The target was the antibiotic biosynthesis monooxygenase from Flavobacteriia.

Target sequence (residues written without a prefix): MNNLPEKPAYAVLFISEREVDPAPEGYPEMDDATMKEVSTIEGFIGFDVARTGKDGIFISYWRNVKAIEEWKHNKLHKAAKAEGHARWYDAYRTVICKIEHFDDFRRK

Starting antibody Fv (heavy chain H: and light chain L:, each numbered sequentially): VH: QVQLQESGPGLVKPSETLSLTCTVSGFSDSDSDWHWVRQAPGKGLEWLGVIRIDGSTDYNTPFTSRLTISVDTSKNQFSLKLSSVTAADTAVYYCARKKRNALAHWGQGTLVTVSS VL: EIVLTQSPDFQSVTPKEKVTITCRASQSVGYLLHWYQQKPDQSPKLLIKHVDILESGIPSRFSGSGSGTDFTLTINSLEAEDAATYYCQQGQSLPLTFGQGTKLEIK

Structure prediction before any mutation:
């Protein structure tokens, strides 16, 4: 679980089943490249990820809808989504949530 | 281009409050975070805190009881107040703008000396 | 708090040589690692953002690499104007923290 540098107002959930475990060909390289790119988006706060076999849940945290829209239209991200739709995922679900409550705890 | 300029007294007596203003010009973007960073003579950079467009603040742990950062959006200014200063607070103080998660724009800095 | 440790603290370098400065984080900072240059009596200047992206106007002799906890700033052919103190900085977690600095001088 990542340490967020501010309270988010929005979360985007990407729930997926990849075609093969541990990863389709080209997936790790594009995943790493998109993580670097998203870090440059104004209003991107952070993320959490959990994977079990082919199943994954990726949660990104955002300050506002404007930041989510900028990422949605990002050229690298669009290319990654196209590759994912064509090859990497057997199924996926994207959910955009407005956060009504946020609480954070970490044991010392 | 965004320009930042620190202003305030260069000399502050021990136990008093250090008060600085950062004036922002050439700026129309309202979604930036505004930071204060200081540098004691001959030393490294120390982050003090941030104020965000929604008015929320976060302060570095040693300063939580003494530091206040505030903003006056009508004047494009944000301010730093550091109470109960000692000689250890002598430093060059910088305001900085965070853009795309990096501190991309810095003021020129202003030296504040804490001395009797 | 994430501690950034730079190496070396100081280096005297001949022009045209390659310079390497390292920054090690006490825990992962992902890609939220930035490099700043500070010349005497000047403000810090952003050189490289997000590990390896050069800020606009920065000469191509500067480059960055690394991920997670281990990062490197490289100056491929040092010029006299590169004499300065260099700082790494992490943006992954509050408080934001800087490395202790690396001072480069020209022989």

Every structure and binding outcome here was computed rather than measured, with candidates judged on their predicted interfaces.

Once H:D31Y and L:Y31K were in the sequence, predicted affinity was far lower than at the start. H:D31, in CDR-H1, had formed a salt bridge with the target's K66, while L:Y31, in CDR-L1, had hydrogen-bonded to D32 and rested against D32 and K36. The candidate could not be placed reliably on the target, so its new contacts were unknown. Losing either the acid or the aromatic ring may have been responsible, and the starting design remained the current lead.

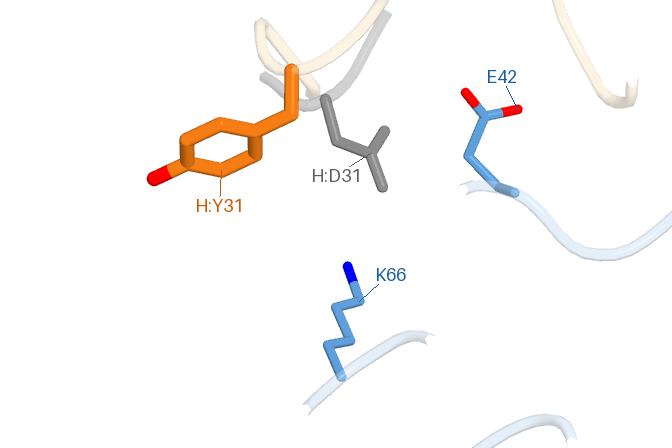
H:D31Y laid onto the earlier pose, with the old side chain gray, the new one orange, and target residues E42 and K66 blue. The close-ups each come from a single predicted structure, whose polar contacts are dashed; only those that persist from model to model count as bonds in the text.

Modelled binding after L:Y31M and L:L94I moved sharply downward relative to the current lead. Methionine lacks the ring and hydroxyl that L:Y31 had presented to D32, and isoleucine shifts the branch point of the CDR-L3 leucine that had touched P5. No dependable pose emerged to show which mattered, and both swaps were dropped.

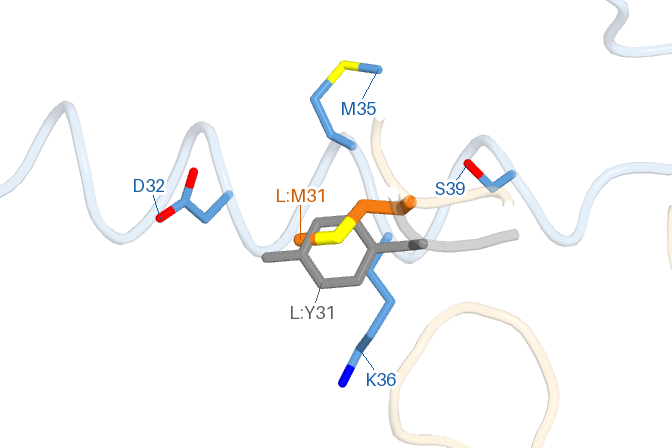
L:Y31M beside target residues D32, M35, K36 and S39.

H:R100K with H:N101R produced much looser predicted binding than the current lead. In CDR-H3, H:R100 had made a salt bridge with E70 and a hydrogen bond to the backbone of T40, and H:N101 had bonded to the backbone of S39. Lysine keeps arginine's charge but not its broad hydrogen-bonding group, and arginine is much longer than asparagine. Either swap could have spoiled the geometry, although the candidate's placement was too uncertain to tell.

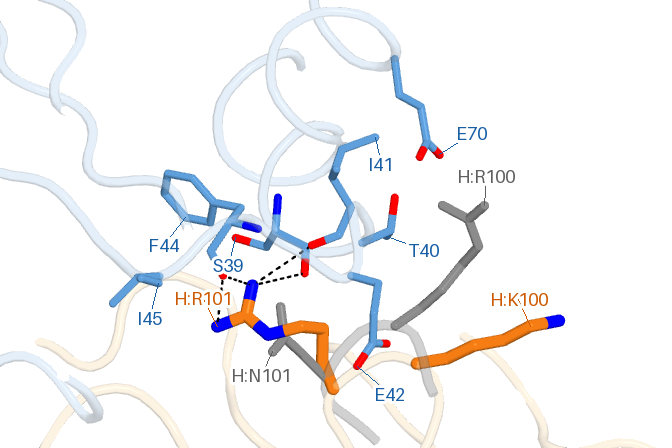
H:R100K and H:N101R with nearby target residues, including S39, T40, E42 and E70.

With H:N101S and L:H50R in place, expected affinity was far lower. Serine may have been too short to reach the S39 backbone as H:N101 had, while a long, charged arginine may have fitted poorly where L:H50, in CDR-L2, had lain against T40. Both ideas remained inferences, since no trustworthy complex was obtained, and the current lead stood.

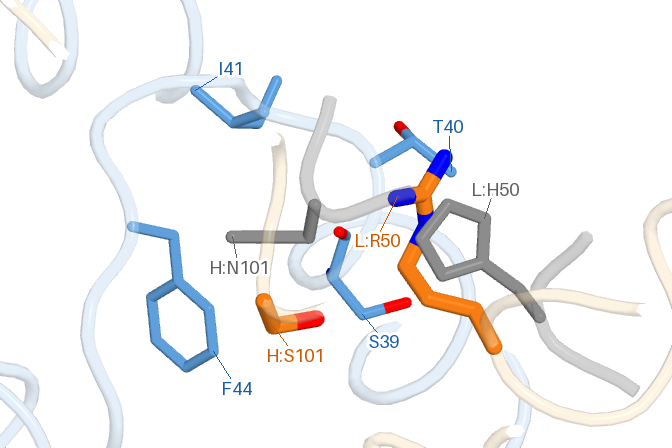
H:N101S and L:H50R near target residues S39, T40, I41 and F44.

Per the model, binding after H:D29V moved upward, and this candidate became the current lead. Neither aspartate nor valine at this CDR-H1 position touched the target consistently, so contacts did not explain the gain. Antibodies often carry a hydrophobic residue here that tucks inward and anchors the loop, and valine may have filled that role better than a charged side chain.

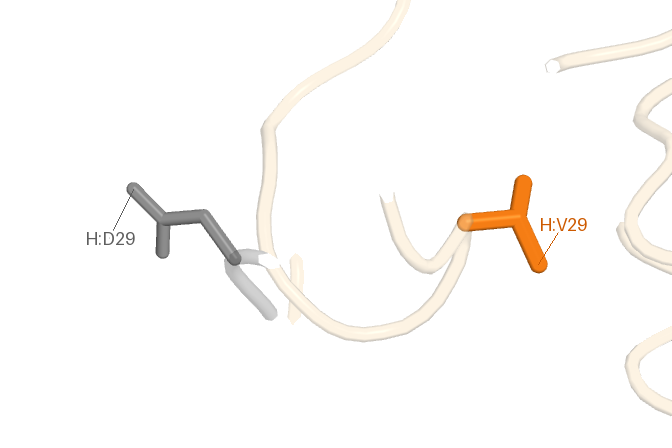
H:D29V, with the old binder laid onto the new pose and no target residue close enough to draw.

L:L32T and L:H50Q together gave much looser computed binding than the current lead, and neither was kept. L:L32 had leaned on S39, and L:H50 on neighboring T40, both in a target helix. Threonine is smaller and more polar than leucine, and glutamine replaces a flat ring with a flexible chain. The pair plausibly offered the helix a poorer surface, but the model settled on no clear arrangement.

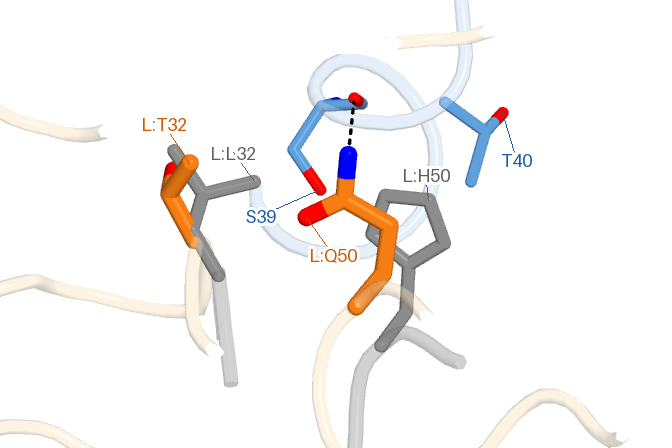
L:L32T and L:H50Q next to target residues S39 and T40.

Once L:G30Y and L:L32F were introduced, predicted affinity was higher, and both were carried forward. L:G30 had made no lasting contact, whereas L:Y30 hydrogen-bonded to N2 and lay against N2 and F47. L:F32 kept leucine's contact with S39 and also reached F44, while L:H50 gained a hydrogen bond to S39. Larger rings in CDR-L1 seemed to suit the target's phenylalanines, though neither swap could be credited separately.

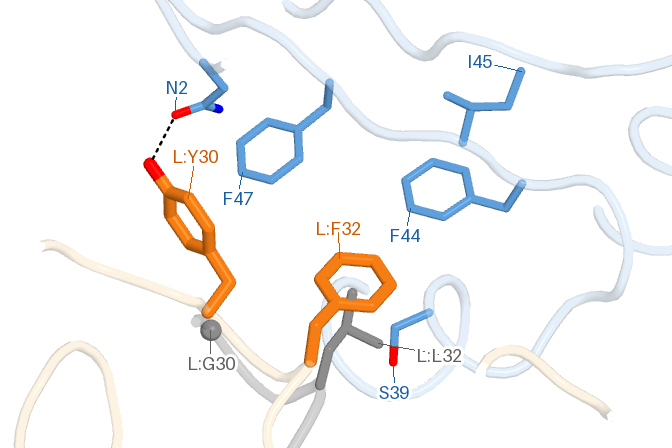
L:G30Y and L:L32F among target residues N2, S39, F44, I45 and F47.

Modelled binding after L:H50E fell far below that of the current lead. The histidine had hydrogen-bonded to S39 and fitted against S39 and T40; with glutamate, the binder had no well-defined position. Because this swap came alone, the loss belonged to this site. A compact, largely neutral ring probably suited these small polar residues, a reading consistent with the earlier candidates carrying arginine or glutamine here.

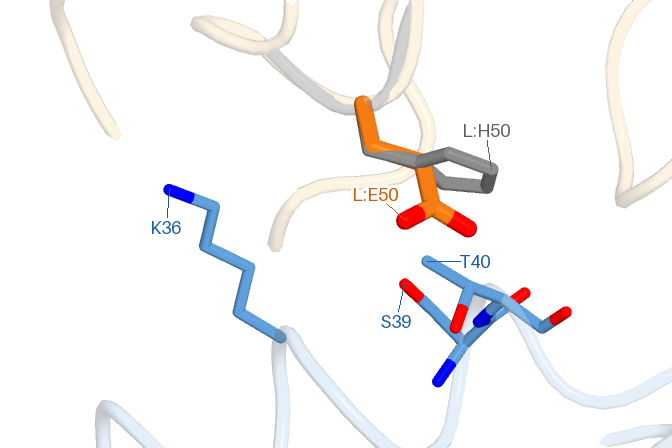
L:H50E laid onto the earlier pose, with target residues K36, S39 and T40.

H:D33N combined with L:Y31F produced far looser predicted binding. H:D33, in CDR-H1, had formed a salt bridge with R63 despite sitting near the like-charged E6. L:Y31 had covered D32, M35 and K36 and hydrogen-bonded to D32. These swaps largely preserve shape while removing a charge and a hydroxyl, which suggested that at least one of those polar groups mattered. No reliable structure was available to check this, and the current lead was retained.

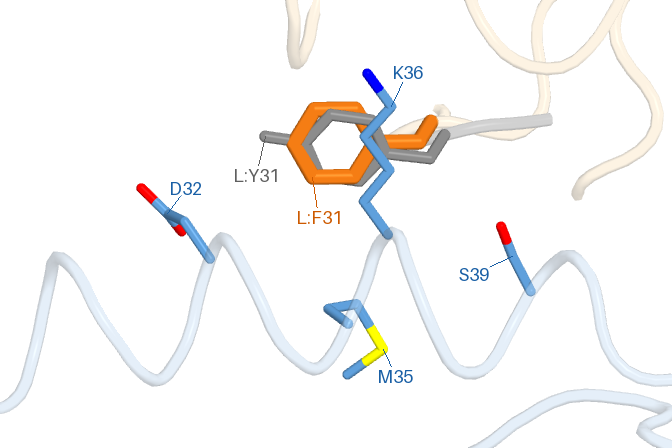
L:Y31F alongside target residues D32, M35, K36 and S39.

With H:D33Y and H:R52Y in the sequence, computed affinity was much lower than that of the current lead. H:R52, in CDR-H2, had made a salt bridge with E6 and a hydrogen bond to the backbone of P5, complementing the pairing of H:D33 with R63. Tyrosines supply neither charge, and the candidate found no convincing pose. This patch of the target appeared to favor matched charges over aromatic bulk.

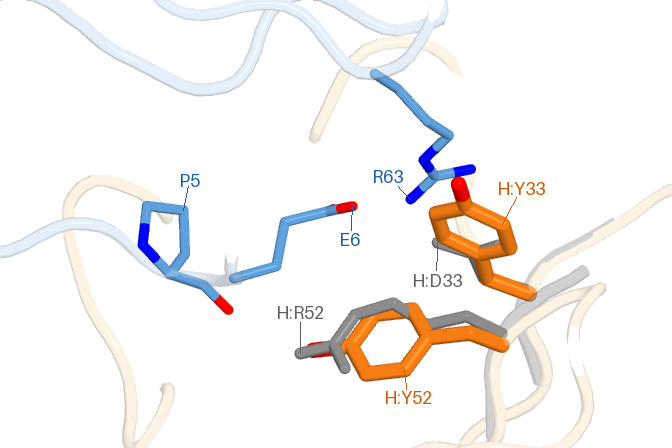
H:D33Y and H:R52Y laid onto the earlier pose, near target residues P5, E6 and R63.

Per the model, binding after L:Y31D and L:D52Y moved steeply downward, leaving the current lead unchanged. L:Y31D put an acid where a ring had met the acidic D32, and L:D52Y removed the CDR-L2 salt bridge to K36. Repulsion, lost packing and the missing charge pair were all plausible causes, but the new side chains could not be located with confidence.

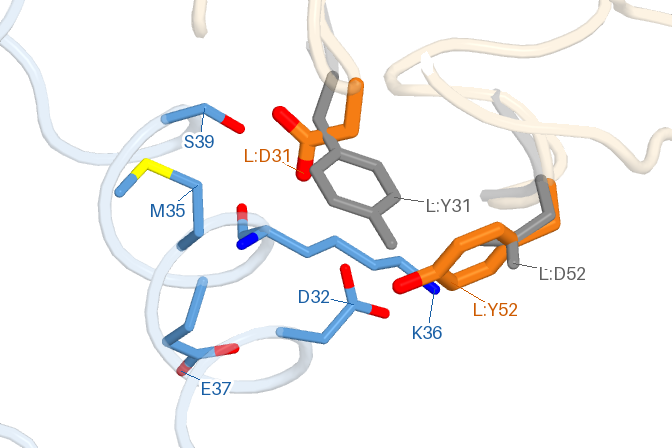
L:Y31D and L:D52Y laid onto the earlier pose, with target residues D32, M35, K36, E37 and S39.

H:A102V with L:G91Y produced tighter predicted binding, making this candidate the current lead. In CDR-L3, L:G91 had only grazed P5, whereas L:Y91 packed against it, as aromatic rings often do with proline. Neither H:A102 nor H:V102 held a steady contact, but their CDR-H3 neighbors changed. H:K98 gained a salt bridge with E42, H:R100 settled against E42, and H:N101 exchanged a hydrogen bond to the backbone of I41 for one to that of F44. Valine may have helped shape the loop, although the effects of the swaps could not be separated.

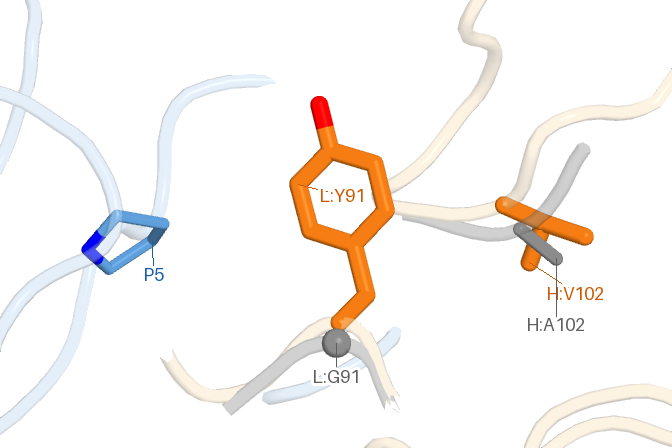
L:G91Y and H:A102V with target residue P5.

Once H:R52K was in the sequence, expected affinity was far lower, so arginine stayed. It had lain along E6, formed a salt bridge with it and hydrogen-bonded to the P5 backbone, while lysine merely brushed E6 and R63. Positive charge alone was evidently insufficient. Arginine's reach and flat guanidinium group probably let it engage side chain and backbone together, which would also fit the earlier result with tyrosine.

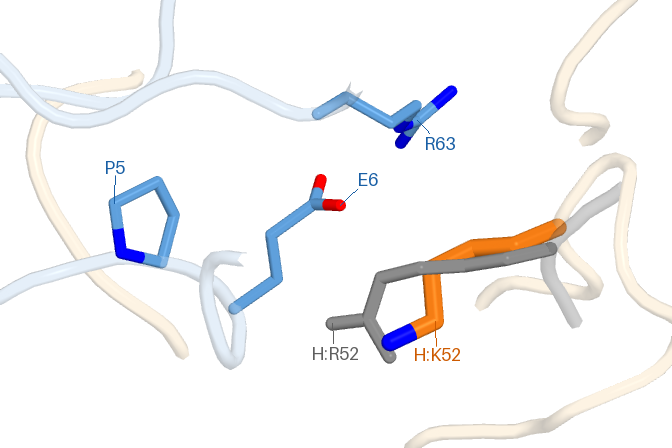
H:R52K beside target residues P5, E6 and R63.

Modelled binding after H:N101V dropped sharply relative to the current lead. The asparagine had hydrogen-bonded to the backbone at S39 and F44, and the valine candidate had no dependable placement. A valine side chain can neither donate nor accept hydrogen bonds, so it probably left those target backbone groups without a partner.

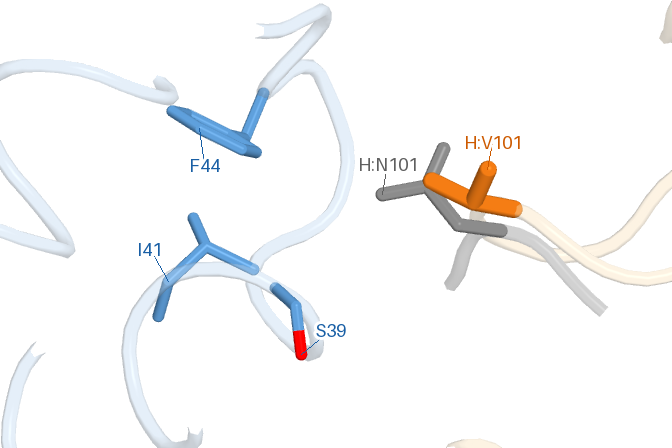
H:N101V near target residues S39, I41 and F44.

H:N101I with L:Q92S gave much looser predicted binding than the current lead and was not kept. Isoleucine rested against S39 and F44 without asparagine's hydrogen bonds. In CDR-L3, L:Q92 had bonded to the backbone of N3, whereas the shorter serine only skimmed N3, L4 and P5. Elsewhere, L:Q27 gained a hydrogen bond to N3, but H:K98 lost a salt bridge with E6 and L:I53 lost contact with K36. Nonpolar contact seemed a poor substitute for bonds to the backbone, though either swap could have contributed.

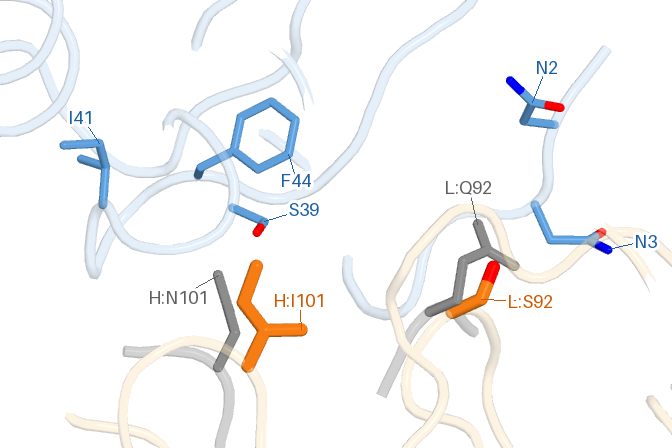
H:N101I and L:Q92S with target residues N2, N3, S39, I41 and F44.

The best design overall carried H:D29V, H:A102V, L:G30Y, L:L32F and L:G91Y. It ranked far above the start in predicted binding, and its interface was modelled with confidence.

Final sequence: VH: QVQLQESGPGLVKPSETLSLTCTVSGFSVSDSDWHWVRQAPGKGLEWLGVIRIDGSTDYNTPFTSRLTISVDTSKNQFSLKLSSVTAADTAVYYCARKKRNVLAHWGQGTLVTVSS VL: EIVLTQSPDFQSVTPKEKVTITCRASQSVYYFLHWYQQKPDQSPKLLIKHVDILESGIPSRFSGSGSGTDFTLTINSLEAEDAATYYCQQYQSLPLTFGQGTKLEIK

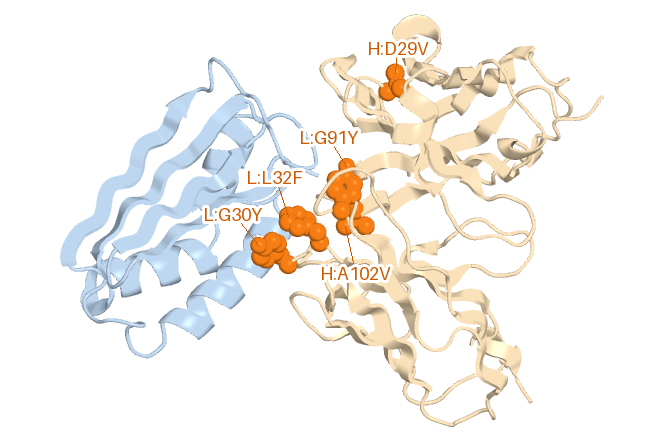
The whole final complex, with the target pale blue, the binder pale orange, and side chains that differ from the start as orange spheres.

On the heavy chain, the predictions favored precise polar matches. The clearest cases, each tested by a lone swap, were arginine at H:52 for E6 and the P5 backbone, and asparagine at H:101 for the backbone of S39 and F44. Paired swaps also supported keeping H:D33 opposite R63 and H:R100 opposite T40 and E70, while H:K98 met E6 and E42 in the final model. Away from direct contact, valine was preferred to aspartate at H:29.

On the light chain, the predictions favored rings: L:Y30 against N2 and F47, L:Y31 along D32, M35 and K36, L:F32 against S39 and F44, L:H50 against S39 and T40, and L:Y91 on P5, with the acidic L:D52 paired to K36. Of these, only L:H50 was tested alone. Overall, they favored adding aromatic surface where glycine or leucine left room, and avoiding swaps that removed an established salt bridge or hydrogen bond, even one as mild-looking as arginine to lysine.